# Mutations in a nanobody directed at a putative pre-16S rRNA nuclease

The binder covers a surface of this bacterial putative pre-16S rRNA nuclease where a helix, neighbouring strands and their loops meet. Aromatic and aliphatic side chains lie there among charged groups and exposed backbone. Every verdict on binding comes from a prediction, and the structures too are computed rather than measured.

Target sequence: MRILALDIGDRRIGVAMSDPVGILATPHSIIGRTADADDMAAIVKILEQYQIKKIVVGFPIKLDGNVGDQAIKVQVFVEHLVAHTGVPVEYRDERMSTVSARRLMQQSRTKKVKQKVHDDAAAAAVILQSYLDEQAPSVDL

Starting nanobody: QVQLVETGGGLVQPGGSLRLSCTASGFTFSTKVMTWYRQAPGKQRELVAVIGSGNGGSNYTDSVRGRFTISRDNTKNMVYLQMNSLKPEDTAVYYCNVEASRSWGQGTQVTVSS

Backbone model:
């Protein structure tokens, strides 16, 4: 199943998407924020176009473990998104994602990117890849 | 299935205290962000307090900061809201929720009245 990830910032929302099987995350797009209704509509269009059934959202916990005001803003936006779309959202603790993301960036840095990738969309892809890797069962294939 | 059961509400005088409890099941509790919300009659549900996963820190909406304290017990799958210096404007049904789930409990009524 294809999964969408969002990195929700003050001015931009980074968007990443998995393949249909849910193994590989890739950057998709950036939503330039204007109003919550417009931002919501842009996300809804992506959800419908790709038949997304699950969203992963980065939850901005500071390295010292504190939940800052940005996390509250993210929660408010996500609550409205879930109420409007009915698509389930799972938060990803960014402290946990940062360790996994660092390892993944090292493993993939030898691959060349054919297209220019915006940092916010790449950040969303790192969050999603960390989530997908933790959901995968251990296999010796 | 996510299940959330809120308890500890009641009628108190202004300046009083209550401790709310939320019992959670159907998910891995310690890895999830937990949030208290409230909904007064005729108003939209609003965030009150949030606590991060594990031993994560907490944050509060301005109207309750310094009066309310969120905490969690990961061994019992419980989240708490200690409410001190209660005011009539704190009157609402209080709900806990896990992250952005659509699975709401029945809530617990808090009434602050002289």

Numbering is sequential along each chain, not by an antibody scheme. All mutations are in the binder, and each variant is compared with its parent, the best design up to that point.

At the outset, the binder's CDR1 reaches target Phe59 and Glu90, CDR2 follows the target loop around Val67, and CDR3 lies along target Val89 and Tyr91. Binder Thr35 hydrogen-bonds to Gln75 of the target helix, against which framework residues Tyr37 and Leu47 also rest.

## 1. I51F, A100V, R102N

Our model estimates that I51F, A100V and R102N together diminish binding. In the parent, Ile51 only grazes target Val67, Ala100 sits against target Val89 and Tyr91, and Arg102 touches target Val82 and hydrogen-bonds to the target's Gly86 backbone. Valine may crowd the strand, and asparagine may fall short of Gly86. The variant has no reliable pose to confirm this, and the starting design stays.

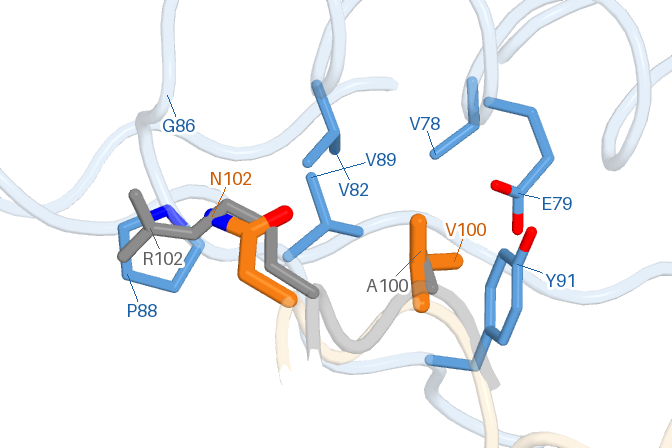
A100V and R102N near target Val82, Gly86, Val89 and Tyr91, with old side chains gray, new ones orange and target residues blue. Dashes in these pictures mark polar contacts in a single prediction; the text follows the consensus of the predictions, so the two can differ.

## 2. N59D, E99D, R102K

For N59D, E99D and R102K, the prediction is weaker affinity. Binder Asn59 hydrogen-bonds to target Asp69 and the target's Gly68 backbone, so aspartate there would remove a donor and bring like charges together. Binder Glu99, which bonds to the target's Tyr91 backbone, is shortened, and position 102 loses its guanidinium group. With no dependable pose, the effects cannot be separated, and the parent is kept.

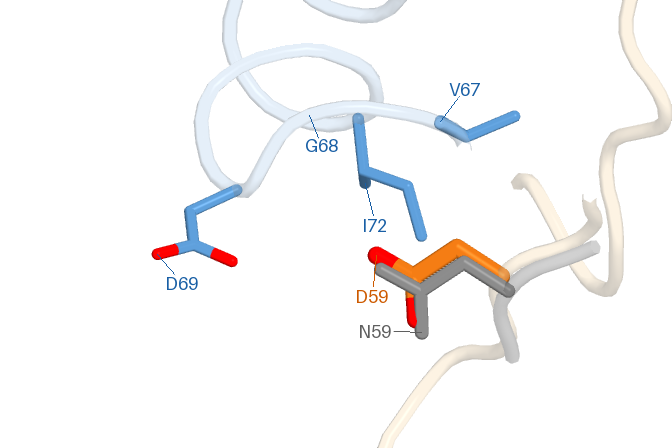
N59D beside target Val67, Gly68, Asp69 and Ile72.

## 3. K32Y, S101N

Bearing K32Y and S101N, the binder is predicted to bind far less strongly. Tyrosine cannot form the salt bridge that CDR1 Lys32 makes with target Glu90, while CDR3 Ser101 has no stable contact to lose. The variant cannot be placed with confidence, and these contacts do not establish why the drop is so large. The pair is not adopted.

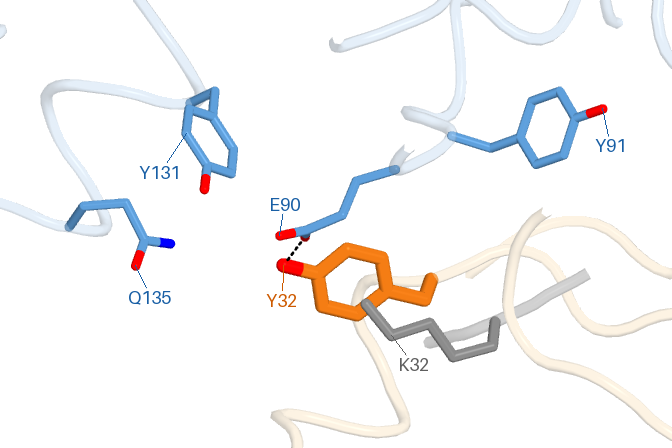
K32Y with target Glu90, Tyr91, Tyr131 and Gln135.

## 4. V33M, G57V

Here the mutations are V33M and G57V, and predicted binding worsens sharply. Binder Val33 rests on target Phe59, where the longer methionine may fit poorly. Binder Gly57 shares a backbone hydrogen bond with target Gly65, and a branched side chain could restrict this part of CDR2. No trustworthy pose emerges, and the parent stands.

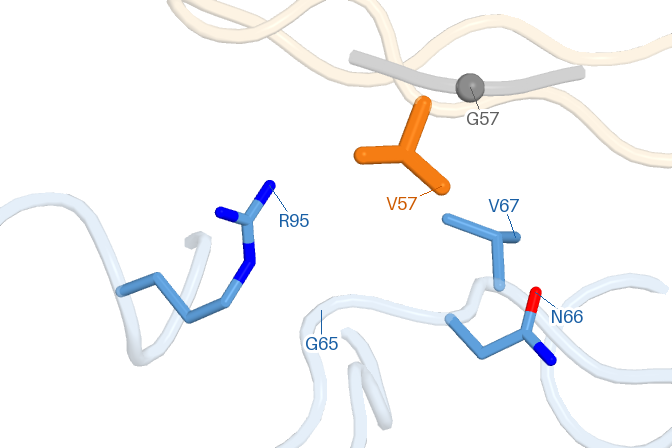
G57V near target Gly65, Asn66 and Val67.

## 5. K32Y, E99D

The model estimates that K32Y with E99D boosts binding. Binder Tyr32 gives up the salt bridge and finds no steady partner. Binder Asp99 keeps the packing and backbone hydrogen bond with target Tyr91 and now also touches target Glu90, despite their like charges. Binder Val33 gains contact with target Tyr91 and Ala100 forms a backbone-to-backbone hydrogen bond with target Val89, while Val50 leaves target Val67.

A closer fit along the strand may outweigh the poorer electrostatics. Each mutation appeared earlier in a losing combination, so context evidently matters. This variant becomes the parent.

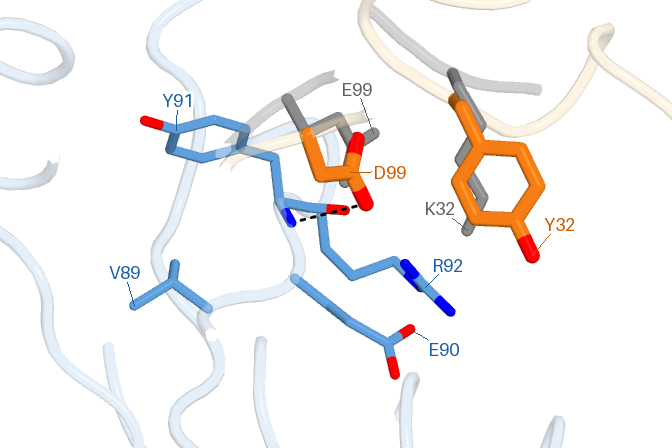
E99D and K32Y with target Val89, Glu90, Tyr91 and Arg92.

## 6. V33R, A100K, R102K

With V33R, A100K and R102K, predicted affinity weakens greatly. Binder Val33 and Ala100 both meet the ring of target Tyr91, and long, charged replacements probably suit that nonpolar contact badly. Lysine at 102 may also fail to reproduce arginine's bond to target Gly86. The pose is unresolved, and none of the three is retained.

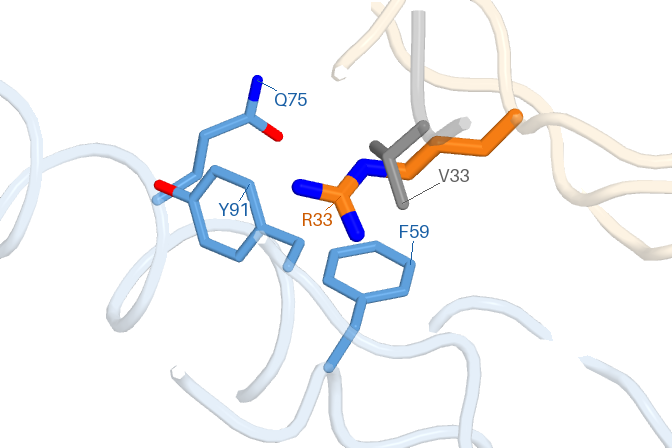
V33R near target Phe59, Gln75 and Tyr91.

## 7. G52W, S58E, R102M

Carrying G52W, S58E and R102M, the binder is expected to bind much less strongly. In CDR2, Gly52 and Ser58 only brush target Val67. Tryptophan may overfill the space there, and glutamate brings charge toward a hydrophobic residue. Methionine at 102 has no side-chain donor for the target's Gly86 backbone. No firm pose tests these ideas, and the parent remains.

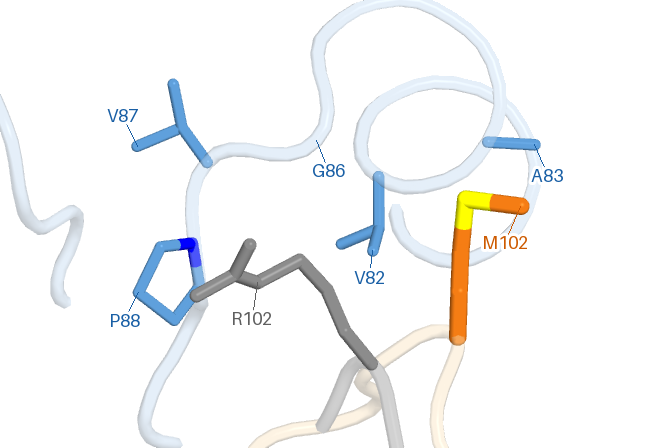
R102M beside target Val82, Gly86 and Pro88.

## 8. N59Q, S101D, R102Q

The next variant combines N59Q, S101D and R102Q, and modelled binding falls steeply. Binder Asn59 now bonds to the backbone of target Val67 and Gly68 as well as to target Asp69, a geometry that glutamine's extra carbon could upset. Binder Asp101 puts charge near target Val82 and Val89, and Gln102 has less reach than arginine. The pose is uncertain, and the variant is dropped.

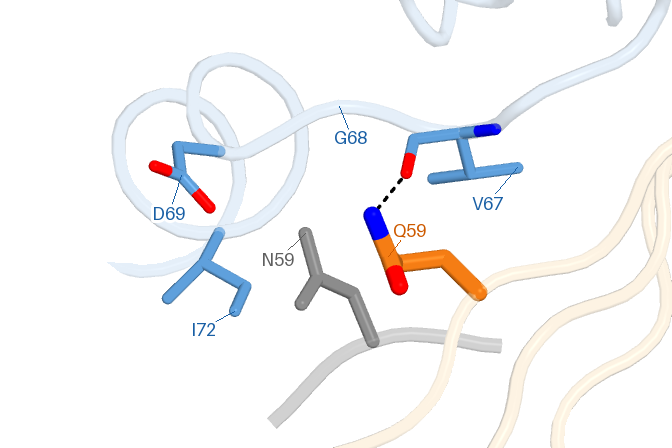
N59Q with target Val67, Gly68, Asp69 and Ile72.

## 9. V33A, V50I, N59T

Our model estimates that V33A, V50I and N59T greatly diminish binding. Binder Ala33 offers less surface to target Phe59 and Tyr91, Ile50 adds bulk where valine meets target Gln75, and Thr59 lacks the amide that bonds to the target loop. Even modest changes in shape may be costly, though no reliable pose shows which matters. The parent is unchanged.

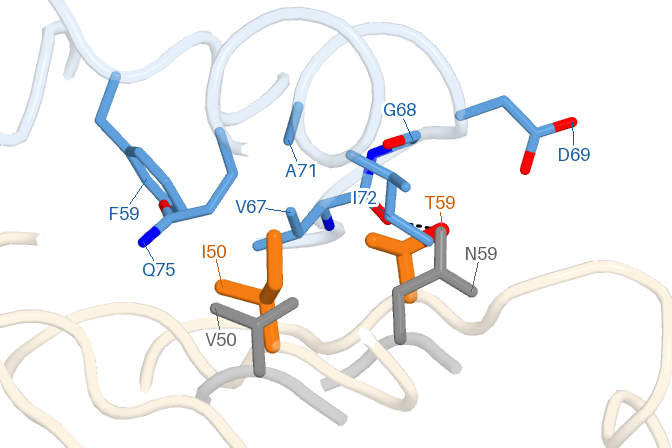
N59T and V50I near target Val67, Asp69, Ile72 and Gln75.

## 10. N59R, D99L, R102Q

For N59R, D99L and R102Q, the computed affinity is far weaker. Binder Arg59 could in principle pair with target Asp69, but may be too long for asparagine's place. Binder Leu99 removes the like charge beside target Glu90 along with all side-chain polarity, and Gln102 again shortens the reach toward target Gly86. The variant has no credible pose and is set aside.

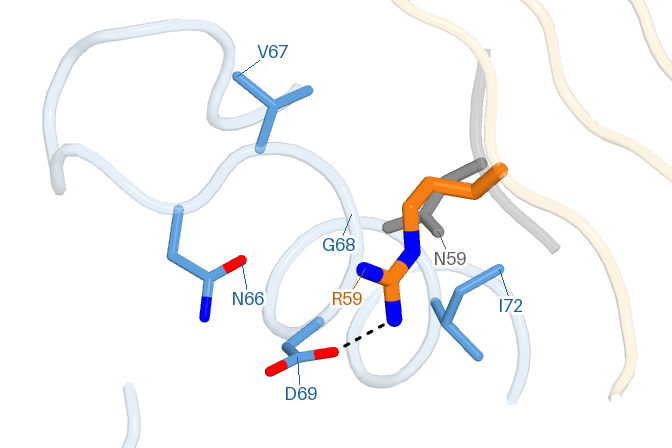
N59R among target Asn66, Val67, Gly68 and Asp69.

## 11. S58A, N59K

Bearing S58A and N59K, the binder is predicted to bind far more weakly. Binder Ser58 makes only marginal contact with target Val67, so the loss of the neighbouring Asn59 amide is the likelier cause, although no confident pose confirms it. A positive charge near target Asp69 again seems a poor substitute. The parent is kept.

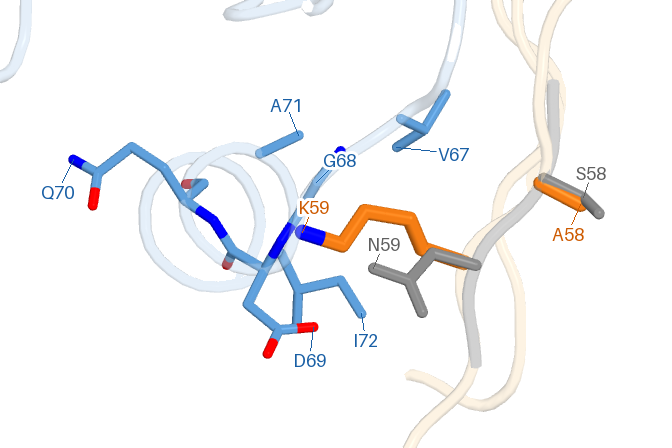
N59K and S58A laid onto the parent's pose, near target Val67, Gly68 and Asp69.

## 12. V33L, D99N

The pair examined here is V33L and D99N, and predicted binding worsens greatly. Both are conservative: binder Leu33 remains hydrophobic beside target Phe59 and Tyr91, and Asn99 removes the apparent repulsion with target Glu90. The parent's contacts do not readily explain the loss, unless the fit around target Tyr91 is very exacting. The pose is undetermined, and neither mutation is kept.

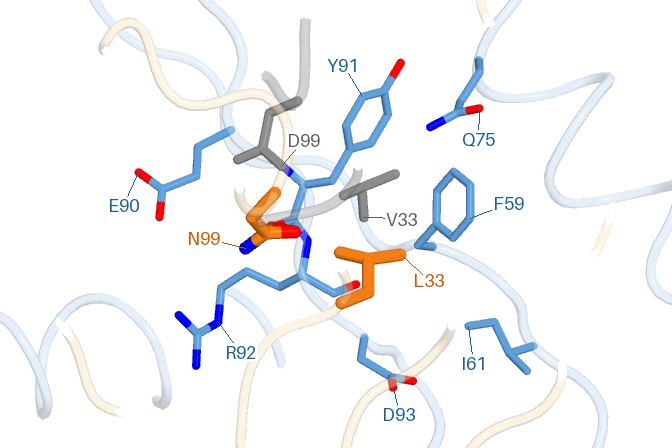
D99N and V33L with target Phe59, Glu90 and Tyr91.

## 13. V50F, R102G

The model estimates that V50F with R102G markedly diminishes binding. Binder Val50 lies against target Gln75, where a phenyl ring may not fit. Glycine at 102 removes the side chain next to target Gly86 and may loosen CDR3. No dependable pose is found, and the parent stays.

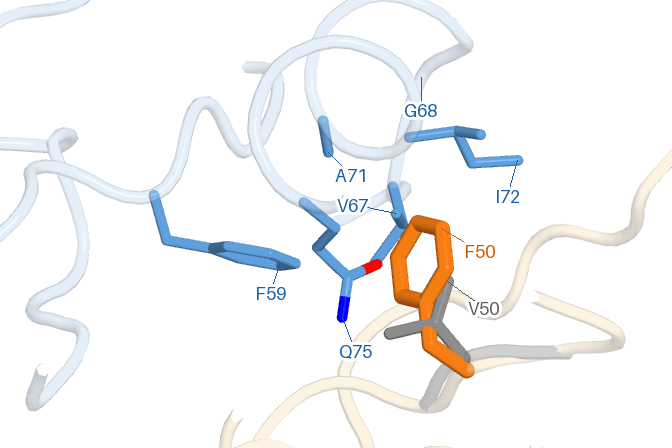
V50F laid onto the parent's pose, near target Phe59, Val67, Ile72 and Gln75.

## 14. G52I, S53L, S101N

With G52I, S53L and S101N, predicted affinity improves greatly. Where binder Gly52 merely grazed target Val67, isoleucine nestles against target Phe59, Ile61 and Val67. Binder Leu53, like the serine before it, has no steady contact, and Asn101 only skims the target. In CDR1, Tyr32 now lies against target Phe59 and Tyr91, and the Ser30 backbone bonds to target Arg92. Binder Gly57 loses its hydrogen bond to target Gly65, and Asn59 loses those to target Gly68 and Asp69.

Filling the hydrophobic patch at position 52 is the most plausible source of the gain, though it is not tested alone. All three mutations are carried forward.

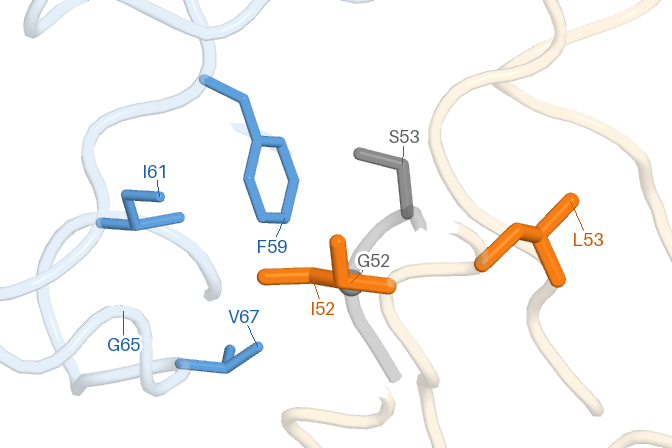
G52I and S53L with target Phe59, Ile61, Gly65 and Val67.

## 15. Y32F, D99V

Carrying Y32F and D99V, the binder is expected to bind much less strongly. Binder Tyr32 now contacts target Phe59, Tyr91, Arg92 and Asp93, and its hydroxyl may suit this partly polar setting. Valine at 99 cannot hydrogen-bond through its side chain near target Tyr91. Either loss could matter, but there is no reliable pose. The parent is retained.

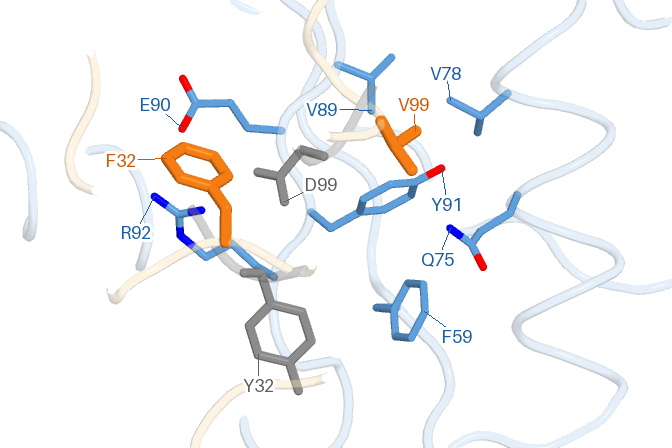
D99V and Y32F laid onto the parent's pose, near target Phe59, Glu90, Tyr91 and Arg92.

## 16. S30L, G57Y

This variant introduces S30L and G57Y, and modelled binding drops sharply. Binder Ser30 bonds to target Arg92 through its backbone, which leucine could disturb only indirectly. Binder Gly57 lightly touches target Gly65, Asn66 and Val67, and tyrosine may be too bulky or too restrictive there. The pose is uncertain, and the pair is discarded.

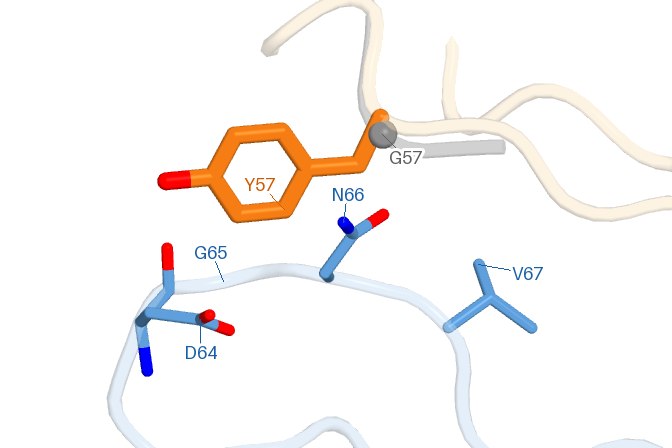
G57Y laid onto the parent's pose, beside target Asp64, Gly65, Asn66 and Val67.

## 17. S30I, G57T

Our model estimates that S30I with G57T greatly diminishes binding. Both add β-branched side chains, near target Arg92 and the target's Gly65 loop respectively. Threonine fares like valine and tyrosine at binder position 57, suggesting a need for glycine's flexibility, though each comes with another mutation. No firm pose results, and the parent stands.

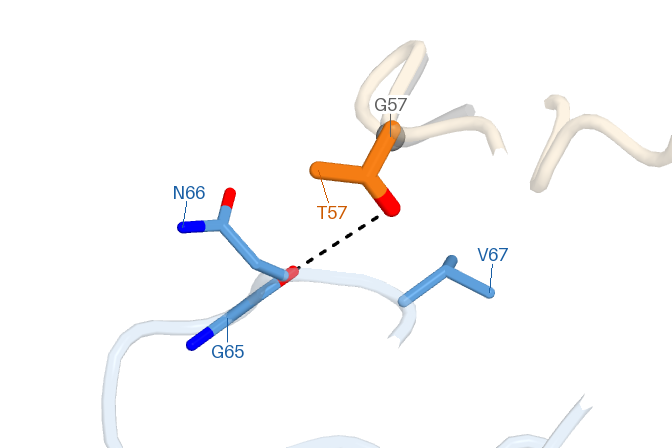
G57T near target Gly65, Asn66 and Val67.

## 18. V50S, N55Q, A100F

For V50S, N55Q and A100F, the predicted affinity is far weaker. Binder Ser50 offers less packing against target Gln75, and Gln55 lengthens a residue that bonds to the target's Gly65 backbone. Binder Phe100 may push CDR3 away from its backbone pairing with target Val89. The variant lacks a trustworthy pose and is not adopted.

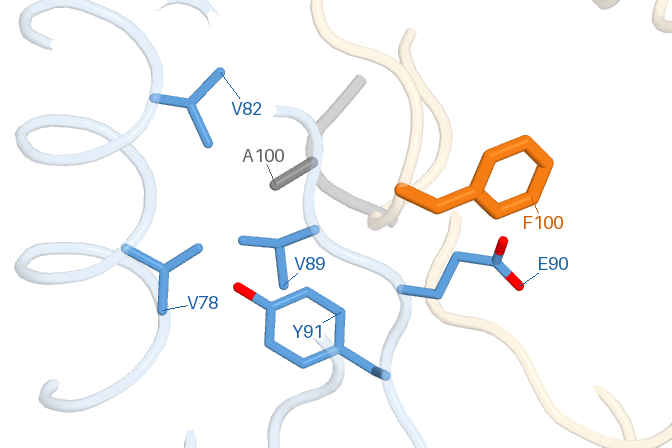
A100F laid onto the parent's pose, near target Val78, Val82, Val89 and Tyr91.

## Final design and the target's preferences

The best design is variant 14, which carries K32Y, G52I, S53L, E99D and S101N. It is predicted to bind far better than the starting nanobody, with moderate confidence in the modelled interface.

Final sequence: QVQLVETGGGLVQPGGSLRLSCTASGFTFSTYVMTWYRQAPGKQRELVAVIILGNGGSNYTDSVRGRFTISRDNTKNMVYLQMNSLKPEDTAVYYCNVDANRSWGQGTQVTVSS

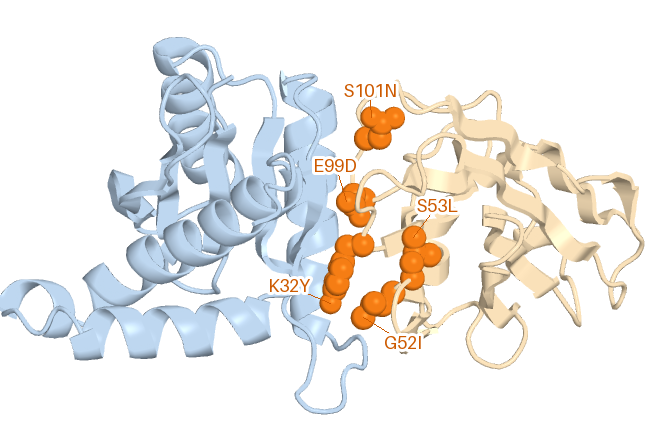
The final complex, with the target pale blue, the binder pale orange and side chains that differ from the start as orange spheres.

The predictions favor close nonpolar packing around target Phe59 and Tyr91, supplied by tyrosine at binder position 32, valine at 33 and a medium-sized aliphatic residue, isoleucine, at 52. Along the target strand they favor a small Ala100 paired with target Val89, and Asp99 despite nearby target Glu90. Binder Thr35, Tyr37, Leu47 and Val50 cover the helix, Asn55 and Asn59 bond to the target loop's backbone, and Arg102 reaches target Gly86.

The predictions disfavor added bulk at binder positions 33, 50, 57 and 100, trimming Val33 or Val50, uncharged residues at 99, and replacing Ser30, Asn59 or Arg102. Because every variant combines mutations, these preferences are inferences. Overall, shape and backbone hydrogen bonds appear to matter more on this surface than charge pairing.